The starting design was an antibody Fv, a pair of heavy-chain and light-chain variable domains, set against a phytocyanin domain-containing protein from Lupinus. All structures and outcomes described here came from computation, and none was measured in an experiment.

Target sequence: MVASMLFSMLVFYLKMVHAETYTVGDERGWTYNLAGWTEGKHFKIGDRVVFKYDPRKYDVVVIIGNKKAYDECITPAETVVYNTGNDEFLLSGGVNYFISNIPGQCEAGLKLAIETE

Starting design: VH: DVQLQESGPSLVKPSQTLSLTCSVTGDSDENDVWSWIRKFPGNRLEYMGYVAPGGITRYNPSLKSRISITRDTSKNQYYLDLNSVTTEDTATYYCANINRGYWGQGTLVTVSA VL: DIVLTQSPATLSVTPGNSVSLSCRASQSVSNSLHWYQQKSHESPRLLIKFASTLVSGIPSRFSGSGSGTDFTLSINSVETEDFGMYFCQQDKNNQVTFGGGTKLEIK

Folding the sequences together gives this model.
């Protein structure tokens, strides 16, 4: 029905207009042990997160909806590794998992889970 | 920057434990991951494993329980122990921070009766 | 394990000419493919990260391309200091593996 499609398009548009941009870790940037950074924040689909860091030291991979890969620090073979030092991601529905692909870093705590409301 | 230096014996007898030390100087970071890699005669490289912050380790399955990588962060030193060596373990051994591109000069270890 | 196959095993070139070295992965590693140079009696030297990102301090005659399973290291106008071994390395899927190497030698 055309009215249902128009309503859905309006809802999507309003979400995009009200989107927030977050710098992961604020002044700390992308680093170890950031789980507490998400407290008090209300992430929505279409919000942006920005990973700032020294690209000689770190990288970032996003894994949508794969908790096992996140928990075990596994980077699926087809995923792209980002290493610009200023990487932006649009948040998808559900849990957006971010890990380091550098051997040992994710296991040592360089990981973050961001759930959209 | 970071400098790495491997040290230890150059000759080890079969069935003994190969023990090496990596000494790190310069701009070291408690958050760095330190790896051991070896190069066999014939130029084949093998990743052996790493030690990460918090003492977390991961080893190449081909080495199973023969390998141990440990650290002493107060001395900024990292250690490789490889048990029950055979002549097939003859190689040049490197310590490295591979993601930052820092490698030691390497130390040749020969396993011979 | 993800196997990296480098070809050719040996490549002879006259200085001033350009070459391309191949690395093929047994399964996709996306862009997690890195290139090293190792000269006789030296430690490996990182040249290229993430398939195509030139490491600071590496001459611009080096470049990398590819993604997924097929990767190329190119050297434009080979210089005499470029002769030696070249290795590709991947670190996808919680594994680190190296290719068998390509020896670049003077023709």
């Amino acid at each position: 029905m055309v009215a249902s499609m128009l309503f859905s398009m309006l809802v999507f548009y309003l979400k995009m207009v009200h989107a927030e941009t977050y710098t992961v870790g604020d002044e700390r940037g992308w680093t170890y042990n950031l789980a507490g950074w998400t407290e008090g924040k209300h992430f929505k689909i279409g919000d942006r997160v920005v990973f700032k860091y020294d690209p000689r030291k770190y990288d970032v991979v996003v894994i949508i909806g794969n908790k096992k890969a996140y928990d075990e620090c596994i980077t699926p073979a087809e995923t792209v590794v980002y290493n610009t030092g200023n990487d932006e991601f649009l948040l998808s529905g559900g849990v957006n998992y971010f890990i380091s692909n550098i051997p040992g870093q994710c296991e040592a705590g360089l990981k973050l889970a961001i759930e959209t409301e | 920057d970071v400098q790495l230096q491997e040290s230890g014996p150059s000759l080890v007898k079969p069935s003994q434990t190969l023990s090496l030390t990596c000494s790190v100087t310069g701009d070291s970071d408690e958050n760095d991951v330190w790896s051991w890699i070896r190069k066999f005669p014939g130029n084949r490289l093998e990743y052996m494993g790493y030690v990460a912050p918090g003492g977390i380790t991961r080893y190449n399955p081909s080495l199973k329980s023969r390998i141990s990588i440990t650290r002493d962060t107060s001395k900024n030193q990292y250690y490789l122990d490889l048990n029950s060596v055979t002549t097939e373990d003859t190689a040049t051994y490197y310590c490295a921070n591979i993601n930052r591109g820092y490698w030691g000069q390497g130390t040749l270890v020969t396993v011979s009766a | 394990d993800i196997v990296l196959t480098q070809s050719p095993a040996t490549l002879s070139v006259t200085p001033g000419n350009s070459v391309s070295l191949s690395c093929r992965a047994s399964q996709s590693v996306s862009n997690s493919l890195h290139w090293y140079q190792q000269k006789s009696h030296e430690s490996p030297r990182l040249l290229i990260k993430f398939a195509s990102t030139l490491v600071s301090g590496i001459p611009s005659r080096f470049s990398g391309s590819g993604s997924g399973t097929d990767f190329t290291l190119s050297i434009n106008s080979v210089e005499t200091e470029d002769f030696g071994m070249y290795f590709c390395q991947q670190d996808k899927n919680n594994q680190v593996t190296f290719g068998g190497g390509t020896k670049l030698e003077i023709k």

Residues are numbered sequentially along each chain, without a standard antibody numbering scheme. The Fv sat mostly on target loops. Heavy-chain V33, Y50, A52, P53 and I56 covered a patch made of target Y32, P103, G104, E107 and A108. Heavy-chain D29 formed a salt bridge with target K57, and heavy-chain R58 formed one with target E107. The light chain ran along target T75 to N83, making hydrogen bonds largely to the backbone, and it also reached target N101 and P103. Each mutant was built on the best design so far, the incumbent, and compared with it.

The first mutant carried light-chain K49→Y, and the modelled interface deteriorated. This framework lysine had only grazed target P55 and R56. Tyrosine brushed the same residues and target N83 without forming a firm contact, while light-chain K92 lost its hydrogen bond to the side chain of target T79. A rigid aromatic ring may have been awkward along this largely polar edge. The lysine stayed.

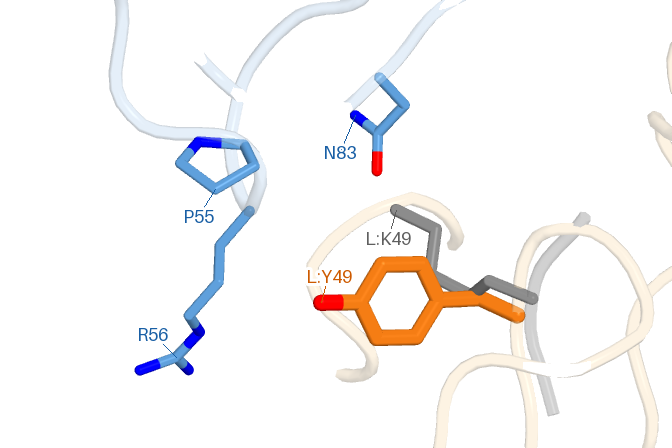
Light-chain K49→Y near target P55, R56 and N83, with the old side chain in gray, the new one in orange and target residues in blue. Only one of the repeated predictions is pictured each time, with dashes for its possible hydrogen bonds; only those that persist from model to model count as bonds in the text.

Light-chain F50→S left predicted affinity about where it was. The phenylalanine, in CDR-L2, had rested against target V81 and N83. Serine gave up that packing and hydrogen-bonded to N83 instead, so a polar contact seems to have roughly paid for a nonpolar one. The starting design remained the incumbent.

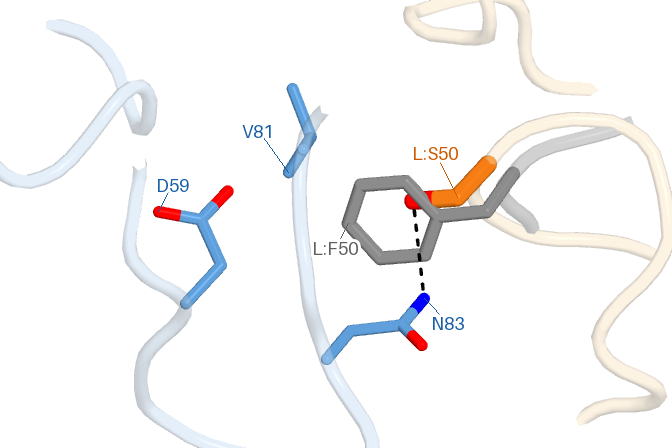
Light-chain F50→S with target D59, V81 and N83.

With heavy-chain R58→K, the modelled interface was essentially unchanged. Arginine in CDR-H2 had paired with target E107, whereas lysine kept the positive charge but found no lasting partner. That salt bridge was apparently worth little, as can happen when water competes for both charges. The edit was not kept.

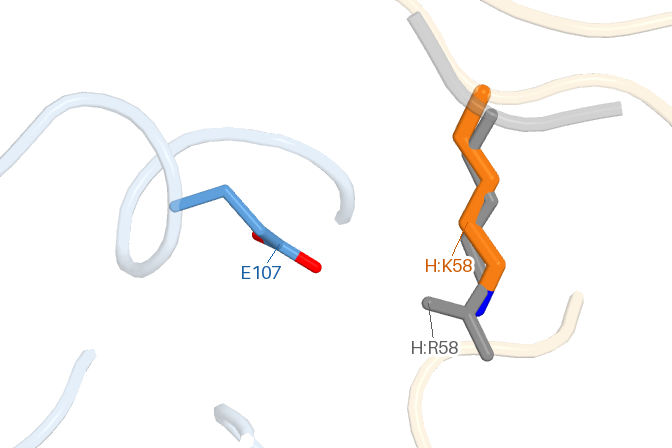
Heavy-chain R58→K with target E107.

Light-chain K92→R raised predicted affinity. In CDR-L3, lysine had hydrogen-bonded to the backbone of target P76 and T79 and to the T79 side chain, and had lain against A77. Arginine bonded to the backbone of target T75 instead, and neighbouring light-chain N93 lost its own bond to that residue. These contacts do not explain the gain, although arginine's broad guanidinium group is generally well suited to the backbone carbonyls of a loop. This mutant became the incumbent.

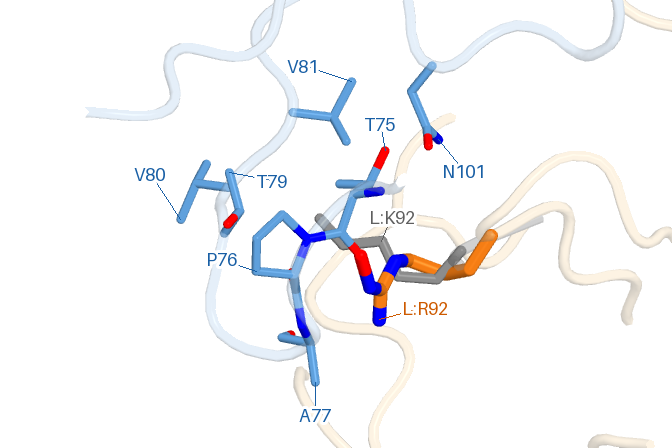
Light-chain K92→R beside target T75, P76, A77, T79, V80, V81 and N101.

Heavy-chain I98→N made no appreciable difference to the modelled interface. The isoleucine in CDR-H3 had no persistent contact with the target, and asparagine only skimmed target I102 and P103. Elsewhere, light-chain K49 gained a hydrogen bond to the backbone of target P55, while heavy-chain N99 lost one to the backbone of target K57. The two shifts may have offset each other, and isoleucine was retained.

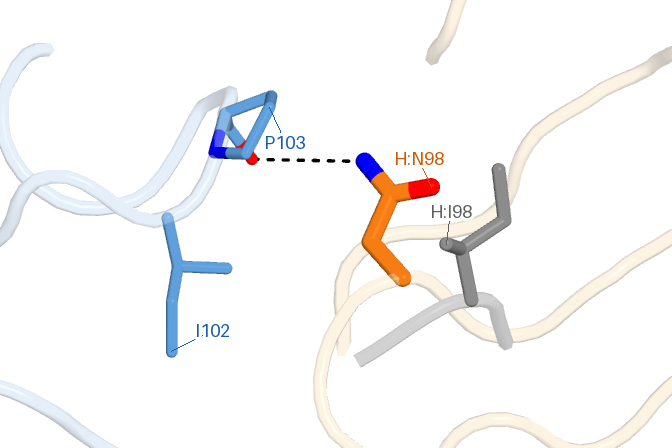
Heavy-chain I98→N near target I102 and P103.

Predicted affinity held level with light-chain F50→R. Arginine hydrogen-bonded to target N83 and packed against it, but did not reproduce the phenylalanine's contact with target V81. As with serine, trading hydrophobic contact for a hydrogen bond appeared to break even, and the incumbent stood.

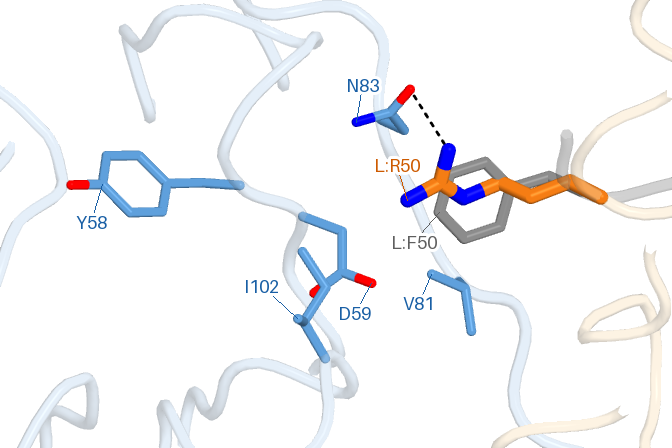
Light-chain F50→R among target Y58, D59, V81, N83 and I102.

Trimming a side chain with light-chain K49→A neither improved nor worsened the modelled interface. The lysine's glancing contacts with target P55, R56 and N83 disappeared, and light-chain R92 moved its hydrogen bonding from target T75 to T79. Since alanine was tolerated, the earlier setback with tyrosine probably reflected the added ring more than the missing charge. Lysine again stayed in place.

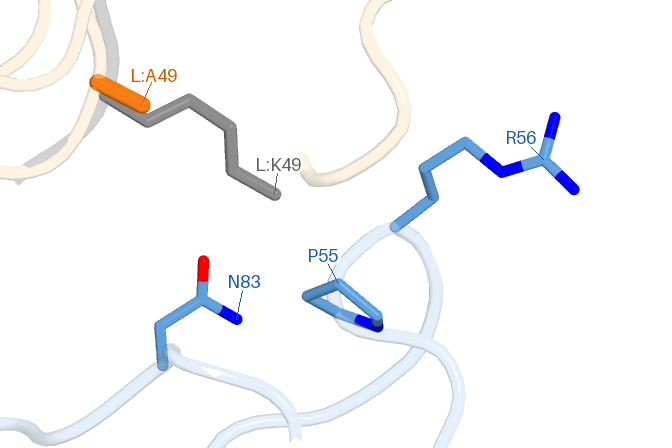
Light-chain K49→A near target P55, R56 and N83.

The modelled interface improved with heavy-chain N99→H. In the incumbent, this CDR-H3 asparagine had hydrogen-bonded to the backbone of target R56 and K57 and packed against I102. Histidine gave up those bonds and lay against both K57 and I102. Its flat ring may have fitted well between the lysine's hydrocarbon stem and the isoleucine. The light chain also gained hydrogen bonds, from S28 to the backbone of target A77 and from K49 to target N83, so some of the benefit may have come from a small resettling of the Fv. The histidine joined light-chain R92 in the new incumbent.

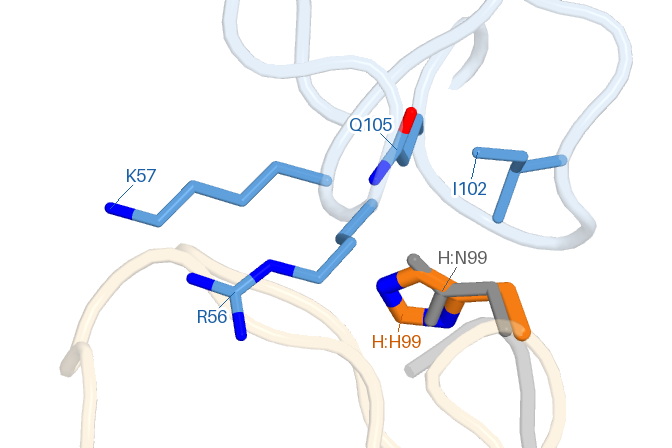
Heavy-chain N99→H with target R56, K57, I102 and Q105.

Predicted affinity fell with light-chain N31→T. Asparagine in CDR-L1 had both hydrogen-bonded to the backbone of target V81 and nestled against that residue. Threonine kept neither contact, and the bond between light-chain K49 and target N83 went too. Threonine is also polar, but it is shorter and branches close to the main chain, so it probably could not reach as far as the amide had. The edit was dropped.

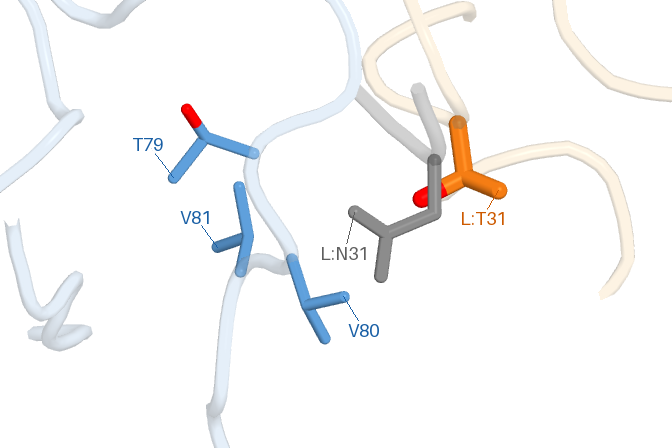
Light-chain N31→T beside target T79, V80 and V81.

Light-chain S28→W made the modelled interface deteriorate. The serine, also in CDR-L1, had hydrogen-bonded to the backbone of target A77. Tryptophan bonded there as well and added packing against A77, so the contacts alone do not account for the loss. One possibility is that an alanine on a loop offered too little surface to accommodate so large a ring. Serine was kept.

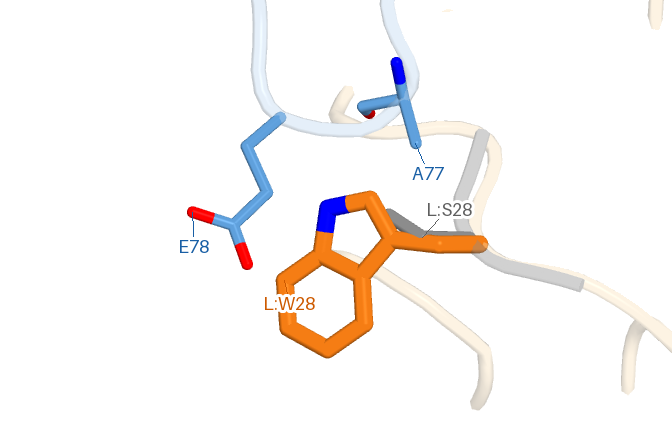
Light-chain S28→W next to target A77 and E78.

Heavy-chain I56→V had little effect on predicted affinity. Isoleucine in CDR-H2 had spanned target E107 and A108, both in a helix, while valine, a carbon shorter, reached only E107. Across the interface, light-chain R92 exchanged its packing on target A77 for a hydrogen bond to the backbone of T79. The contact with A108 seemed dispensable, but removing it brought no advantage, and the incumbent was unchanged.

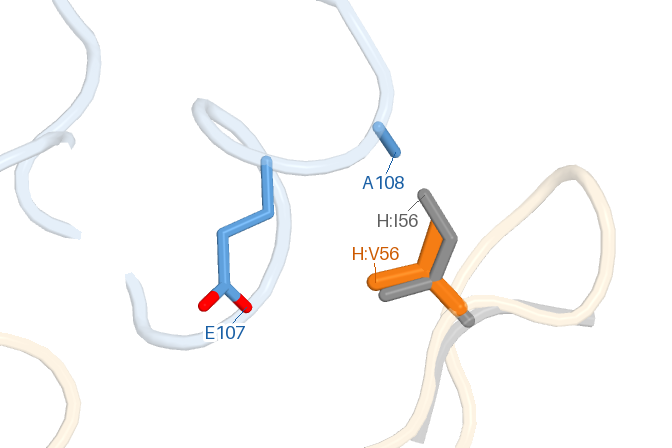
Heavy-chain I56→V with target E107 and A108.

Heavy-chain I98→N was then tried with heavy-chain H99 beside it, and the modelled interface stayed much the same. This time neither isoleucine nor asparagine held any contact with the target. Similar outcomes for a hydrophobic and a polar residue, in both backgrounds, suggested that this position did little for recognition despite lying in CDR-H3. The edit was not carried forward.

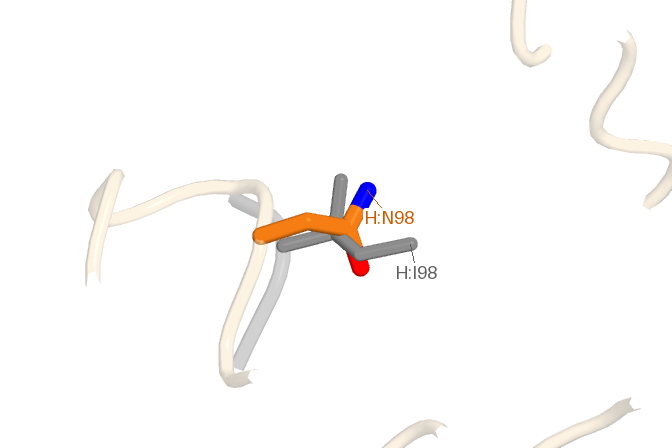
Heavy-chain I98→N, with no target residue close enough to be drawn.

For heavy-chain N31→V, predicted affinity showed no real change. This CDR-H1 asparagine had packed against target Y32 and hydrogen-bonded to it through the binder's backbone. Valine lost touch with the target, but adjacent heavy-chain D32 took over, packing on target Y32 and hydrogen-bonding to it and to target Q105. The salt bridge from heavy-chain D29 to target K57 disappeared, as did the bond from light-chain S28 to target A77. The interface seems to have rearranged into a roughly equivalent set of contacts, and the asparagine remained.

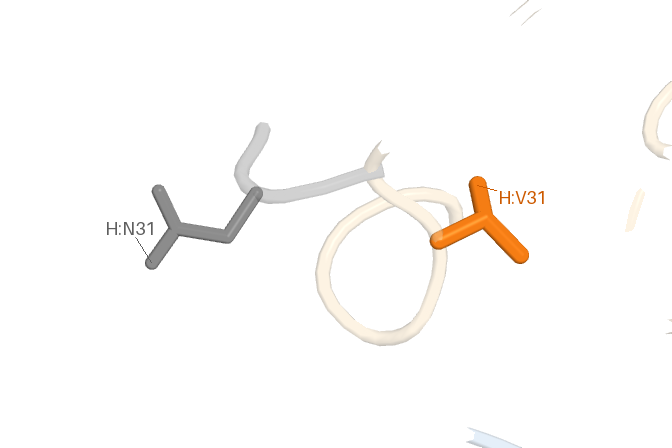
Heavy-chain N31→V, with the old binder laid onto the new pose and no target residue close enough to be drawn.

Light-chain N94→K lowered predicted affinity. In the incumbent, this CDR-L3 asparagine had linked the backbones of target C73 and G104 through hydrogen bonds while resting on P103. Lysine instead bonded to the backbone of target E72, lay against C73 and E107, and formed a salt bridge with E107.

The heavy chain's contacts shifted too. Heavy-chain R58 lost its own salt bridge to target E107, heavy-chain V33 came off target G104, heavy-chain H99 exchanged contact with target K57 for P103, and heavy-chain R100 sat near the like charge of K57. The new salt bridge thus only replaced an existing one, and the long lysine probably disturbed a fit that the compact amide had supported. The incumbent kept its asparagine.

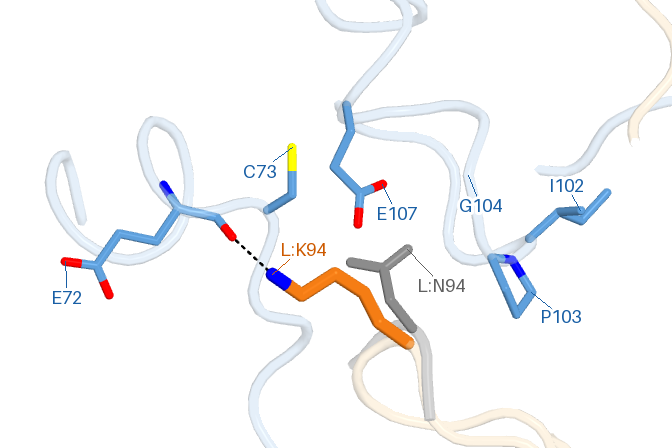
Light-chain N94→K among target E72, C73, I102, P103, G104 and E107.

With light-chain F50→L, the modelled interface improved. Leucine packed against target V81 and N83 just as phenylalanine had, so the contacts give no direct explanation. A smaller, more flexible hydrophobic side chain may have fitted this surface more comfortably. That would also suit the serine and arginine results, since both shed the ring but gave up contact with V81, whereas leucine shed the ring and kept it. This mutant took over as the incumbent.

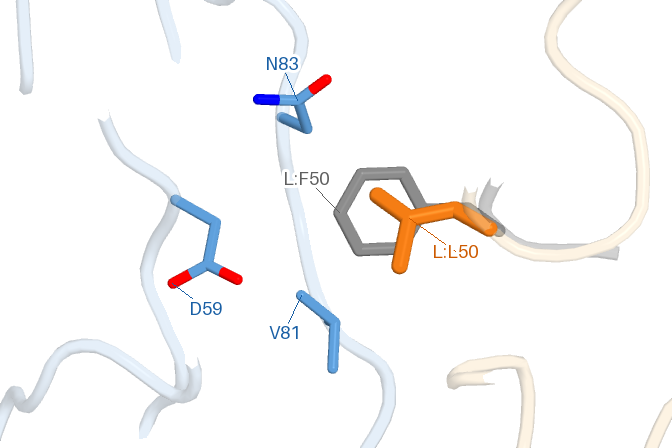
Light-chain F50→L with target D59, V81 and N83.

Heavy-chain I56→V, now alongside light-chain L50, again left predicted affinity about the same. As before, valine stayed against target E107 and lost the isoleucine's contact with A108, which supported the view that the extra reach mattered little. Isoleucine was retained.

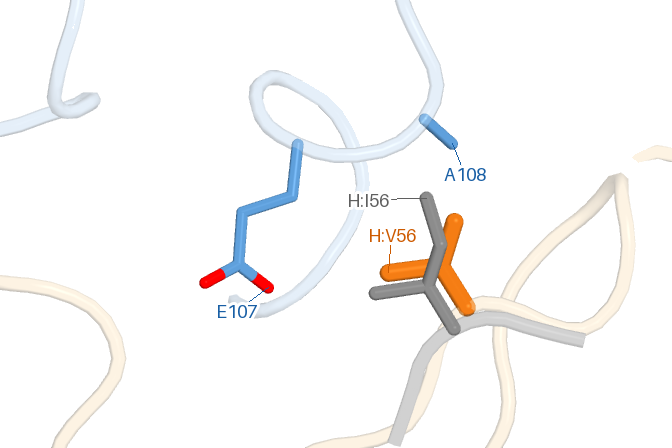
Heavy-chain I56→V beside target E107 and A108.

The best design overall combined heavy-chain N99→H with light-chain F50→L/K92→R. Its modelled interface was far better than that of the starting design, and the pose was predicted with confidence.

Final design: VH: DVQLQESGPSLVKPSQTLSLTCSVTGDSDENDVWSWIRKFPGNRLEYMGYVAPGGITRYNPSLKSRISITRDTSKNQYYLDLNSVTTEDTATYYCANIHRGYWGQGTLVTVSA VL: DIVLTQSPATLSVTPGNSVSLSCRASQSVSNSLHWYQQKSHESPRLLIKLASTLVSGIPSRFSGSGSGTDFTLSINSVETEDFGMYFCQQDRNNQVTFGGGTKLEIK

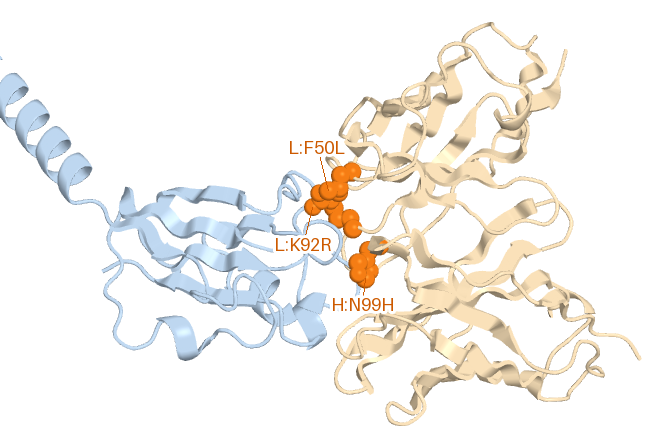
The whole final complex, with the target in pale blue, the binder in pale orange and the side chains that differ from the start as orange spheres.

For this target, the predictions favor a binder that hydrogen-bonds to loop backbone and covers small nonpolar patches with side chains of moderate size. On the light chain, that means asparagine at 31 for the backbone of target V81, asparagine at 94 to link target C73 and G104, and arginine over lysine at 92 along target T75 to A77. Leucine at light-chain 50 suited target V81 and N83, and histidine at heavy-chain 99 suited target K57 and I102. Heavy-chain V33, Y50, A52 and P53 covered target Y32, P103, G104 and A108 in both the starting and final designs, though their importance was never tested by an edit. Heavy-chain 31, 56, 58 and 98 tolerated the replacements tried and gained nothing from them.

The predictions argue against large aromatic rings at light-chain 28 and 49, a shorter branched residue at light-chain 31, and a long positive side chain at light-chain 94. They favor preserving the fit along the target's loops over adding bulk or another charged partner for target E107.